# Shaping an antibody against a BON domain-containing protein

The target was a BON domain-containing protein from an Armatimonadota bacterium: MVDVATEAMIHARLAENPRLDAEEIEASVYGPRVVLRGRVRTQREREEAEAAVRQMRGVEQVDNRLVVTGEPI

The starting antibody Fv, with heavy and light chains each numbered sequentially: VH: EVQLVESGGGLVQPGGSLRLSCATSGFTFKLYLMSWVRQPPGKALEWLGFILGFAKSATTEYSASVKGRFSISRDNSQSILYLQMNTLRAEDSATYYCARAPLWTLAFDYWGQGTSVTVSS VL: DIVMTQSPSSLAVSAGEKVTMSCKSSQSLFHEILDKNLLAWYQQKPGQSPKLLIYWASTRQSGVPDRFTGSGSGTDFTLTINGVQAEDLAVYYCKQQKSLFTFGGGTKLELK

In silico complex, binder last:
């Protein structure tokens, strides 16, 4: 199930975190599974994005495909 | 101050095309779902479609009544929402509103003033 | 598609009275992940654009007077106006946003 309401909420949560550039992160929702794609600057940011999604009710799996660009920082 | 201003309405013949614009200001446009809603004279509101503002290809969805004939797009750099209307019919005559929705509520918290479209021979 | 049915289609009341109006959906509007009923109420005064009153079935939008109360869950929702005022003359619409968006047909409120 692609769920636009859940997808929109994920993006809203990511946008609330000032360390993340929500425009560079895409979430796709397939029932209890969320796929994250895009890029972040650091491994911490990659972990923060996943953690934000895992907090959500009904999310059982996160497939984190975010690429860490690493630098320039 | 949040503002949404529709423009581009007018008189058009059946089978014709028209492009509506919604100029926005006072908020971070790209972070909001944007939508078009129409209202024929004396009738109920009818949702037409929405577009998400994510950096990747924007998700669009349409009501069955306009799917295939209408197309929604947005220019995040100029903060403008568009509605391309093709193959217009008399029943498309209405006031057309743009509206924004925060992603966490999906409820239309700000609306434009509307622009009138009349499809008539 | 989710069908939205509003009733009554119109009603007339005197200022100060309590008004209730119904909005029913063909499918549950409860979203398990968001833990919310995805139903909003809008007010449209004559000659004006719609205005958001209630979202998540029962949460008032900022600036909406507390005489407006949304209630209900699942498929049955109610908008209540406790102490109708002259400026409440309008058509009231519910809208579901669980599966695409669909407006109800509206309830027209008239003052005697």
């Amino acid at each position: 199930m692609v769920d636009v309401a859940t997808e929109a909420m994920i993006h809203a949560r990511l946008a609330e975190n000032p360390r993340l550039d929500a425009e560079e992160i895409e979430a796709s929702v397939y029932g209890p599974r969320v796929v994250l794609r895009g890029r972040v600057r650091t491994q911490r940011e990659r972990e923060e994005a996943e953690a934000a999604v895992r907090q959500m009710r009904g999310v059982e799996q996160v497939d984190n495909r975010l690429v860490v660009t690493g630098e320039p920082i | 101050e949040v503002q949404l201003v529709e423009s581009g309405g007018g008189l058009v013949q059946p089978g014709g095309s028209l492009r509506l614009s919604c100029a926005t200001s006072g908020f971070t446009f790209k972070l909001y779902l944007m939508s078009w809603v129409r209202q024929p004279p004396g009738k109920a509101l009818e949702w037409l479609g929405f577009i998400l503002g994510f950096a990747k290809s924007a998700t669009t969805e349409y009501s069955a009544s306009v799917k295939g004939r209408f197309s929604i797009s947005r220019d995040n750099s100029q903060s403008i929402l568009y509605l391309q209307m093709n193959t217009l019919r008399a029943e498309d005559s209405a006031t057309y509103y743009c509206a924004r929705a925060p992603l966490w509520t999906l409820a239309f918290d700000y609306w434009g003033q509307g622009t009138s479209v009349t499809v008539s021979s | 598609d989710i069908v939205m049915t509003q009733s009554p289609s119109s009603l007339a009341v005197s200022a100060g009275e309590k008004v209730t109006m119904s909005c029913k959906s063909s499918q549950s509007l409860f979203h398990e992940i968001l833990d919310k009923n995805l139903l909003a109420w809008y007010q449209q005064k004559p000659g004006q654009s719609p205005k958001l009153l209630i979202y998540w079935a029962s949460t008032r939008q900022s600036g909406v007077p507390d005489r407006f109360t949304g209630s209900g869950s699942g498929t049955d929702f109610t908008l209540t106006i406790n102490g109708v005022q002259a400026e409440d003359l309008a058509v009231y619409y519910c809208k579901q946003q669980k599966s695409l968006f669909t407006f109800g047909g509206g309830t027209k409120l008239e003052l005697k």

Nothing here was measured at the bench: all structures and outcomes are computational predictions.

## Heavy CDR2 and CDR3 along the target's first helix

Round 1 paired heavy Phe54→Ile in CDR2 with heavy Leu106→Lys in CDR3, and the variant underperformed the starting design in silico by a wide margin. Phe54 had rested against target His11 and Leu106 against target Ala5, but the variant could not be placed reliably. Burying a charged lysine beside an alanine may have been costly, although the pairing left the cause open. The starting design remained the template, the best design so far and the basis for the next substitution.

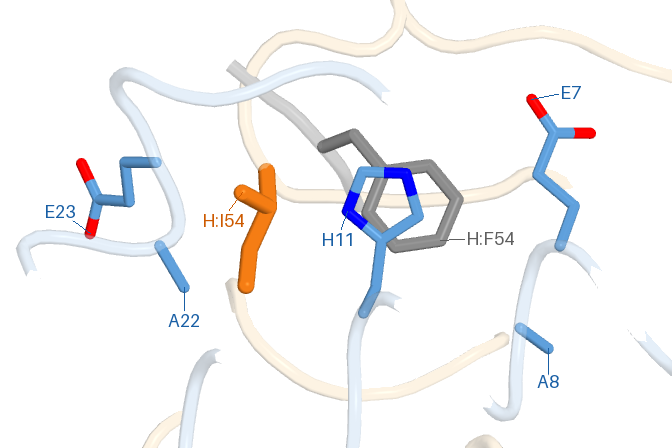
Heavy Phe54→Ile, overlaid on the template's pose near target His11, Ala22 and Glu23, with the old side chain gray, the new one orange and target residues blue. In every panel, a dashed line is a polar contact in that particular model; some don't hold up in repeat predictions, and the text doesn't count them.

## Light CDR1 near target Thr6 and Arg57

In round 2, light Asp35→Gln performed on a par with the template and was not kept. The aspartate had made no stable contact, and the longer, neutral glutamine only grazed target Arg57, apparently too little to matter.

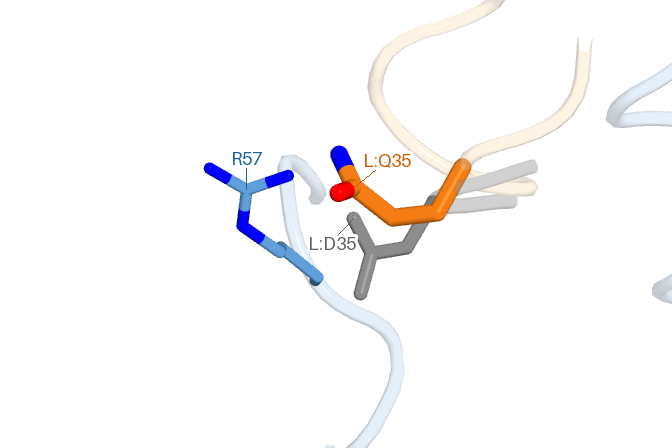
Light Asp35→Gln beside target Arg57.

Light His31→Phe, in round 3, outperformed the template in silico. Histidine had hydrogen-bonded to target Asp3 and Thr6, whereas phenylalanine lay against target Ala5, Thr6 and Met9. Nearby, light Ile33 gained contact with target Met56. This helical patch offers methyl groups and a methionine side chain, so a nonpolar ring plausibly suited it better than a polar one. The variant became the template.

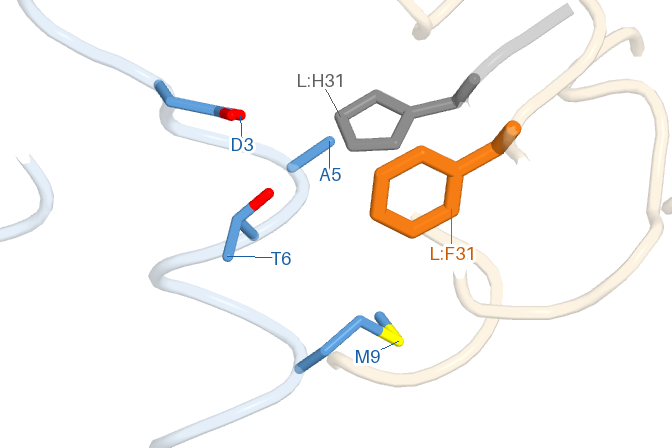
Light His31→Phe among target Asp3, Ala5, Thr6 and Met9.

## The flanks at target Glu23 and Arg57

Round 4 introduced heavy Lys30→Asn in CDR1 and came out level with the template. Lysine had formed a salt bridge with target Glu23; asparagine stayed against that residue and hydrogen-bonded to it. One polar interaction seemed able to stand in for the other, and the template kept its lysine.

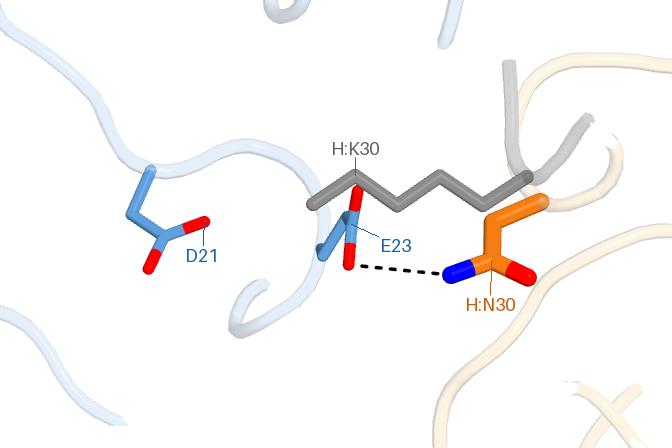
Heavy Lys30→Asn near target Asp21 and Glu23.

With heavy Phe54→Leu and light Leu34→Tyr, round 5 underperformed badly in silico. In this template, heavy Phe54 leaned on target Glu23 and light Leu34, in CDR1, on target Met9. No dependable arrangement emerged for the variant, which was dropped. A bulky tyrosine might have crowded Met9, but neither substitution was tested alone.

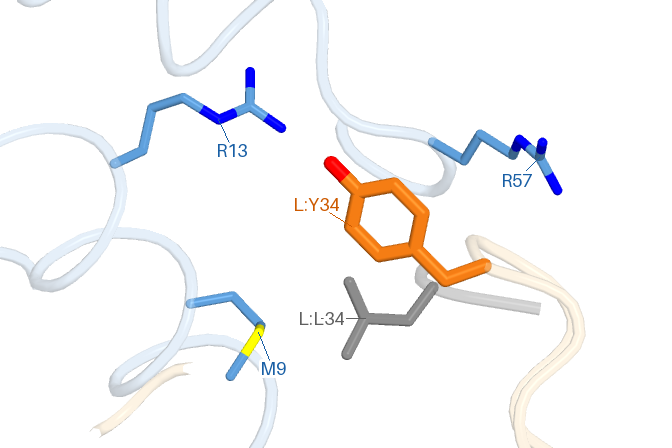
Light Leu34→Tyr, superimposed on the template's pose near target Met9, Arg13 and Arg57.

Round 6 combined heavy Phe54→Val with light Glu32→Asn, and the pair outperformed the template in silico. Where phenylalanine had met target Glu23, valine nestled against target His11, Ala15 and Ala22. In light CDR1, Glu32's backbone hydrogen bond with target Arg57 gave way to packing between Asn32 and that arginine.

A compact side chain may have fitted the alanine-lined surface better than a large ring. Still, valine, leucine and isoleucine at heavy 54 each came with a different second substitution, so their own merits remained unresolved. Both of this round's substitutions were carried forward.

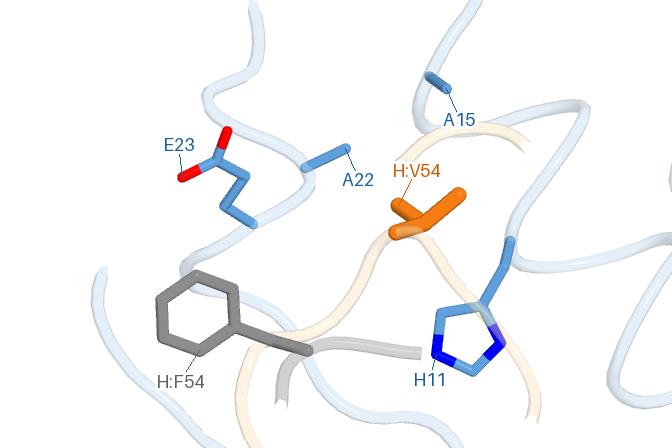
Heavy Phe54→Val near target His11, Ala15, Ala22 and Glu23, with the old binder overlaid on the new pose.

## The CDR3 loops and the face of the helix

Heavy Leu103→Ile, alone in round 7, sharply underperformed in silico and was discarded. This CDR3 leucine had covered target Ala8, His11 and Ala12, on neighboring helical turns; with isoleucine, the complex became uncertain. The two side chains are equal in size and similarly greasy, which pointed to shape. Isoleucine branches closer to the backbone and may not have fitted the same shallow surface.

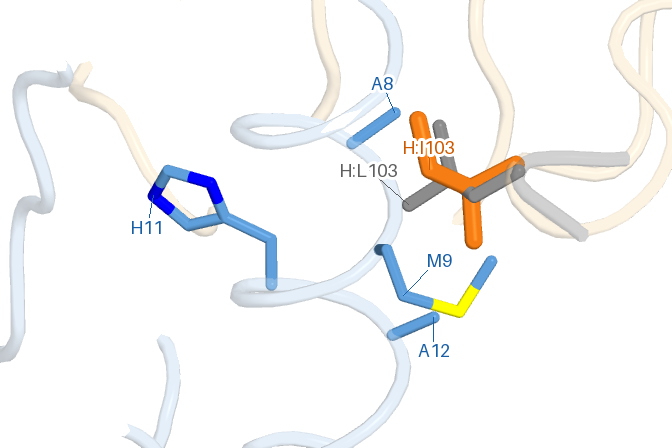
Heavy Leu103→Ile, placed on the template's pose beside target Ala8, His11 and Ala12.

In round 8, heavy Ser57→Gly and heavy Leu106→Met together underperformed heavily in silico. Ser57, in CDR2, had only brushed target Glu26, while Leu106 had sat on target Ala5. The variant gave no trustworthy binding geometry and was set aside. Glycine can loosen a backbone and methionine is more flexible than leucine, so either could have unsettled the fit.

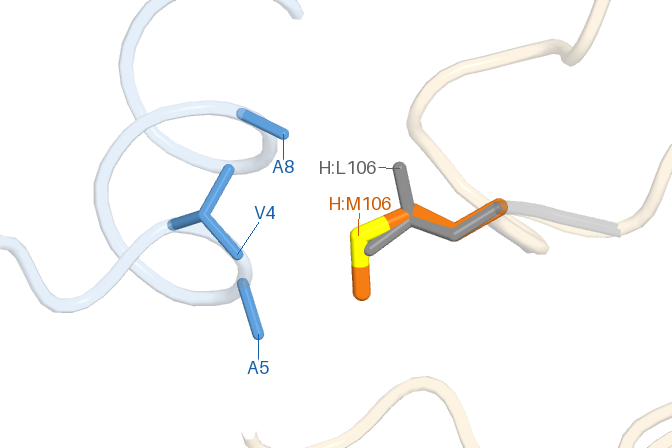
Heavy Leu106→Met, overlaid on the template's pose near target Val4, Ala5 and Ala8.

Round 9 made light Gln97→Ile in CDR3, which underperformed in silico. Both residues merely skimmed target Ala5, so their own contacts did not explain the result. On the other chain, however, heavy Trp104 lost its packing against target Ala12 and Glu16 and its hydrogen bond to Glu16. The glutamine, which was retained, may have helped position heavy CDR3.

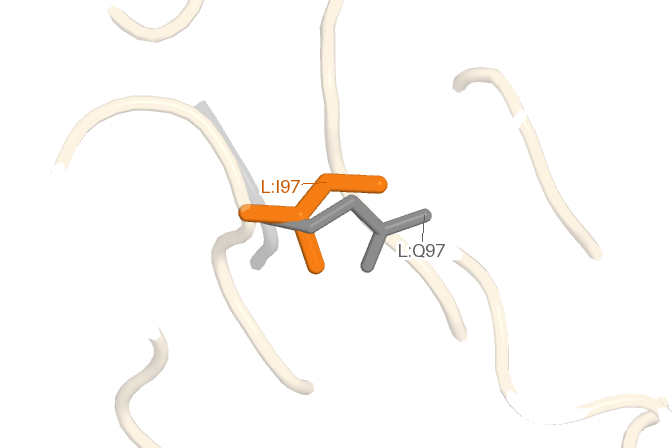
Light Gln97→Ile, with no target residue near enough to be shown.

Heavy Leu103→Tyr joined heavy Leu106→Met in round 10, and the result greatly underperformed the template in silico. Leu103 had engaged target Ala8, His11 and Ala12, and Leu106 target Ala5; their replacements could not be positioned with confidence. Tyrosine may have been too large for a site that had not tolerated even isoleucine, though the methionine could also have contributed. Both leucines stayed.

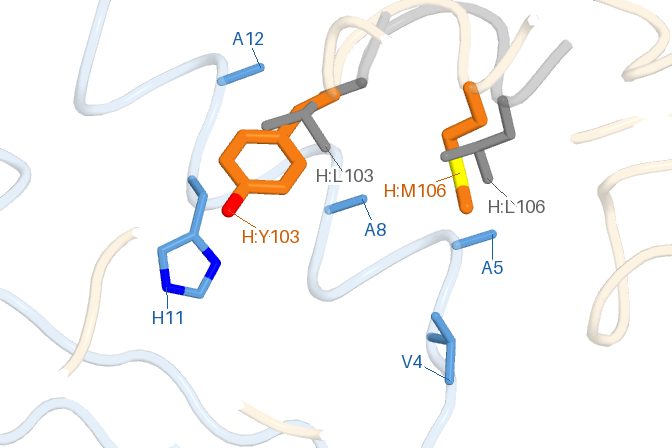
Heavy Leu103→Tyr and Leu106→Met with target Val4, Ala5, Ala8, His11 and Ala12.

## Heavy CDR2 beside target Val4 and Glu7

Round 11, heavy Leu52→Ile, underperformed in silico and was not adopted. Leucine had pressed against target Val4 and Glu7. Isoleucine met target Ala8 instead, and the hydrogen bond from heavy Thr59 to target Glu7 disappeared. Moving the branch point apparently shifted the packing enough to disturb a polar neighbor.

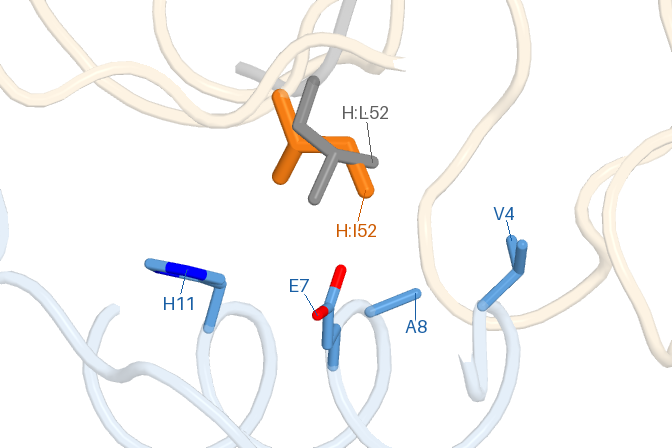
Heavy Leu52→Ile among target Val4, Glu7, Ala8 and His11.

The round 12 variant, carrying heavy Leu52→Lys and light Gln97→Trp, underperformed severely in silico. It replaced the leucine on target Val4 and Glu7 and the glutamine at the fringe of target Ala5, and yielded no reliable complex. Lysine could in principle pair with Glu7, but its charge may have been unwelcome beside Val4, and tryptophan may have crowded the neighboring loops. The template was unchanged.

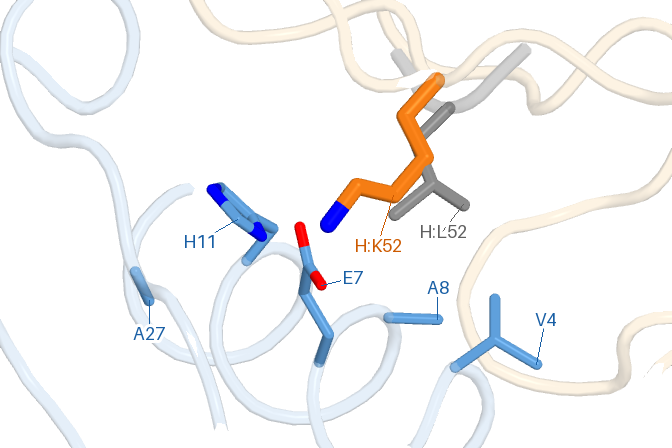
Heavy Leu52→Lys, superimposed on the template's pose near target Val4, Glu7 and Ala8.

## Light CDR1 and the heavy contacts across the helix

Round 13 brought together heavy Leu106→Tyr and light Ile33→Val, and it underperformed in silico by a large margin. Heavy Leu106 had contacted target Ala5, and light Ile33 target Thr6, Met56 and Arg57. The variant's placement was too uncertain to interpret, and it was dropped. Every variant that replaced Leu106 had now fared very poorly, suggesting a snug site, although that position never changed alone.

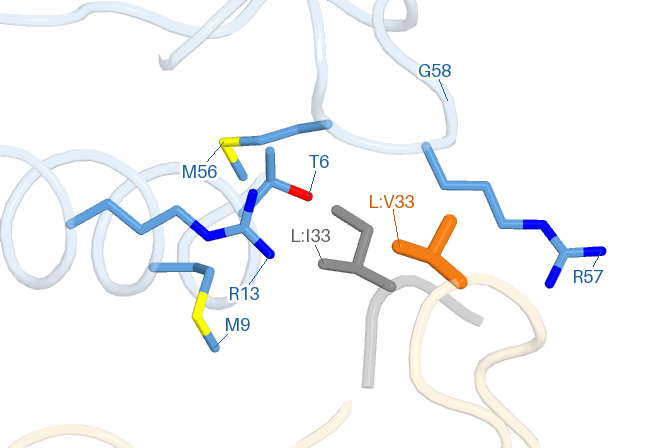
Light Ile33→Val, overlaid on the template's pose near target Thr6, Met9, Met56 and Arg57.

In round 14, heavy Leu52→Ile with light Ile33→His underperformed in silico. Histidine kept the contacts of light Ile33, reached target Gly58, and hydrogen-bonded to target Thr6 and the backbone of Arg57. Light Phe31 also regained contact with target Met9. Heavy Ile52, though, only grazed target Val4 and Ala8, where leucine had lain against Val4 and Glu7. Since that substitution had been harmful alone, the richer light-chain contacts probably failed to offset it. Neither change was kept.

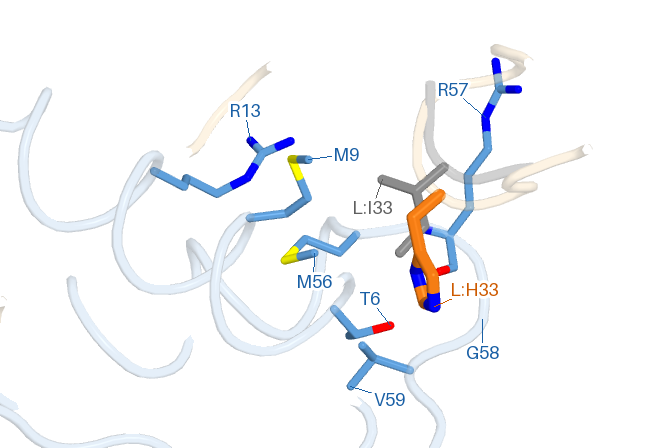
Light Ile33→His beside target Thr6, Met56, Arg57 and Gly58.

Light Ile33→Val and light Asp35→Gln, combined in round 15, outperformed the template in silico and were both kept. Valine settled on target Met9 instead of Thr6, Met56 and Arg57, and light Phe31 picked up Met9 as well. Light Asp35, which in this template formed a salt bridge with target Arg57, gave way to a glutamine resting against that arginine. Heavy Lys30 lost its packing against target Glu23, though their salt bridge remained.

Gathering nonpolar side chains around Met9 may have outweighed those losses. Asp35→Gln had been neutral alone, but on an earlier template, so the gain belonged to the pair.

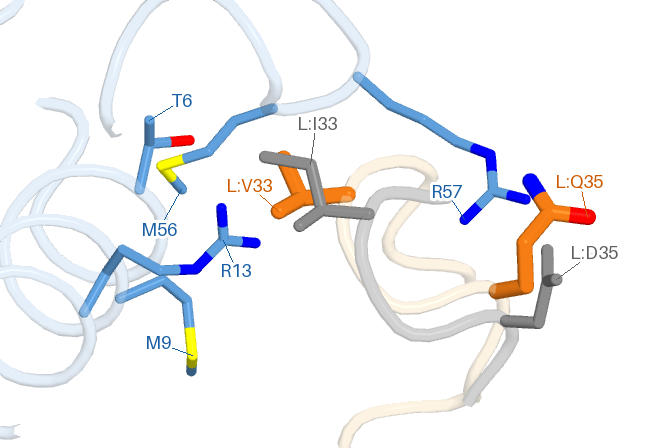
Light Ile33→Val and Asp35→Gln with target Thr6, Met9, Met56 and Arg57.

## Light CDR3 at the target's N-terminus

Round 16, light Ser99→Asn, roughly matched the template and was not carried forward. Serine had made glancing contact with target Met1, and asparagine did the same with target Val2. Exchanging small polar residues at this edge seemed to matter little.

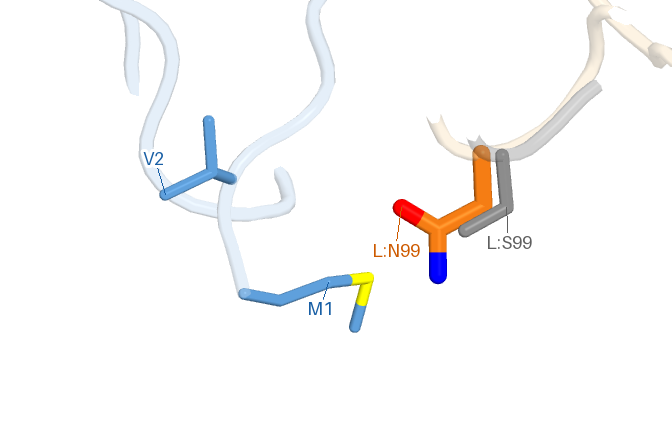
Light Ser99→Asn near target Met1 and Val2.

## The interface as a whole

The best design overall came from round 15: VH: EVQLVESGGGLVQPGGSLRLSCATSGFTFKLYLMSWVRQPPGKALEWLGFILGVAKSATTEYSASVKGRFSISRDNSQSILYLQMNTLRAEDSATYYCARAPLWTLAFDYWGQGTSVTVSS VL: DIVMTQSPSSLAVSAGEKVTMSCKSSQSLFFNVLQKNLLAWYQQKPGQSPKLLIYWASTRQSGVPDRFTGSGSGTDFTLTINGVQAEDLAVYYCKQQKSLFTFGGGTKLELK

It carried heavy Phe54→Val and light His31→Phe, Glu32→Asn, Ile33→Val and Asp35→Gln. It far outperformed the starting design in silico, and its interface was predicted with confidence.

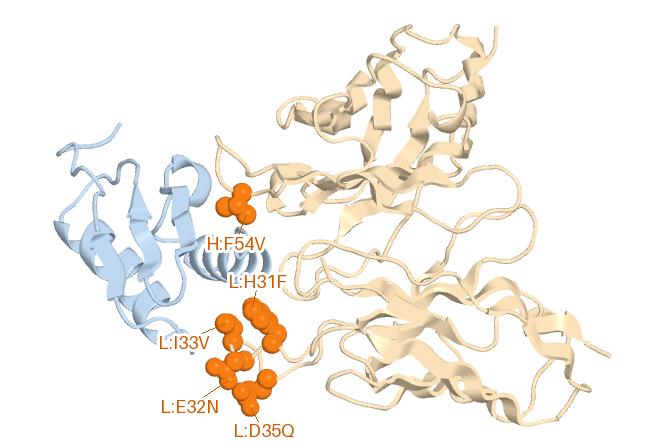
The final complex, with the target pale blue, the binder pale orange and side chains that differ from the start as orange spheres.

Above all, the predictions favored well-shaped nonpolar side chains along the target's first helix. Heavy Leu103 covered target Ala8, His11 and Ala12; heavy Trp104 and Leu106 spanned target Ala5, Met9 and Ala12; and heavy Leu52 met target Val4, Glu7 and Ala8, with heavy Phe50 also on Val4. The models preferred phenylalanine to histidine at light 31, where it joined light Val33 and Leu34 around target Met9. Compact valines at heavy 54 and light 33 were favored too, though only within paired substitutions.

Polar residues bordered this core. Heavy Thr59 hydrogen-bonded to target Glu7, heavy Lys30 and Lys56 formed salt bridges with target Glu23 and Glu24 respectively, and light Gln35 lay against target Arg57. Heavy 30 and light 99 each tolerated asparagine.

The predictions argued against isoleucine at heavy 52 or 103, and at light 97 despite that residue's faint contact. With less certainty, they also discouraged replacing heavy Leu106 or putting charges or large rings in place of the core leucines. On this alanine-rich surface, predicted binding appeared to depend on the exact shape of a side chain as well as its hydrophobicity.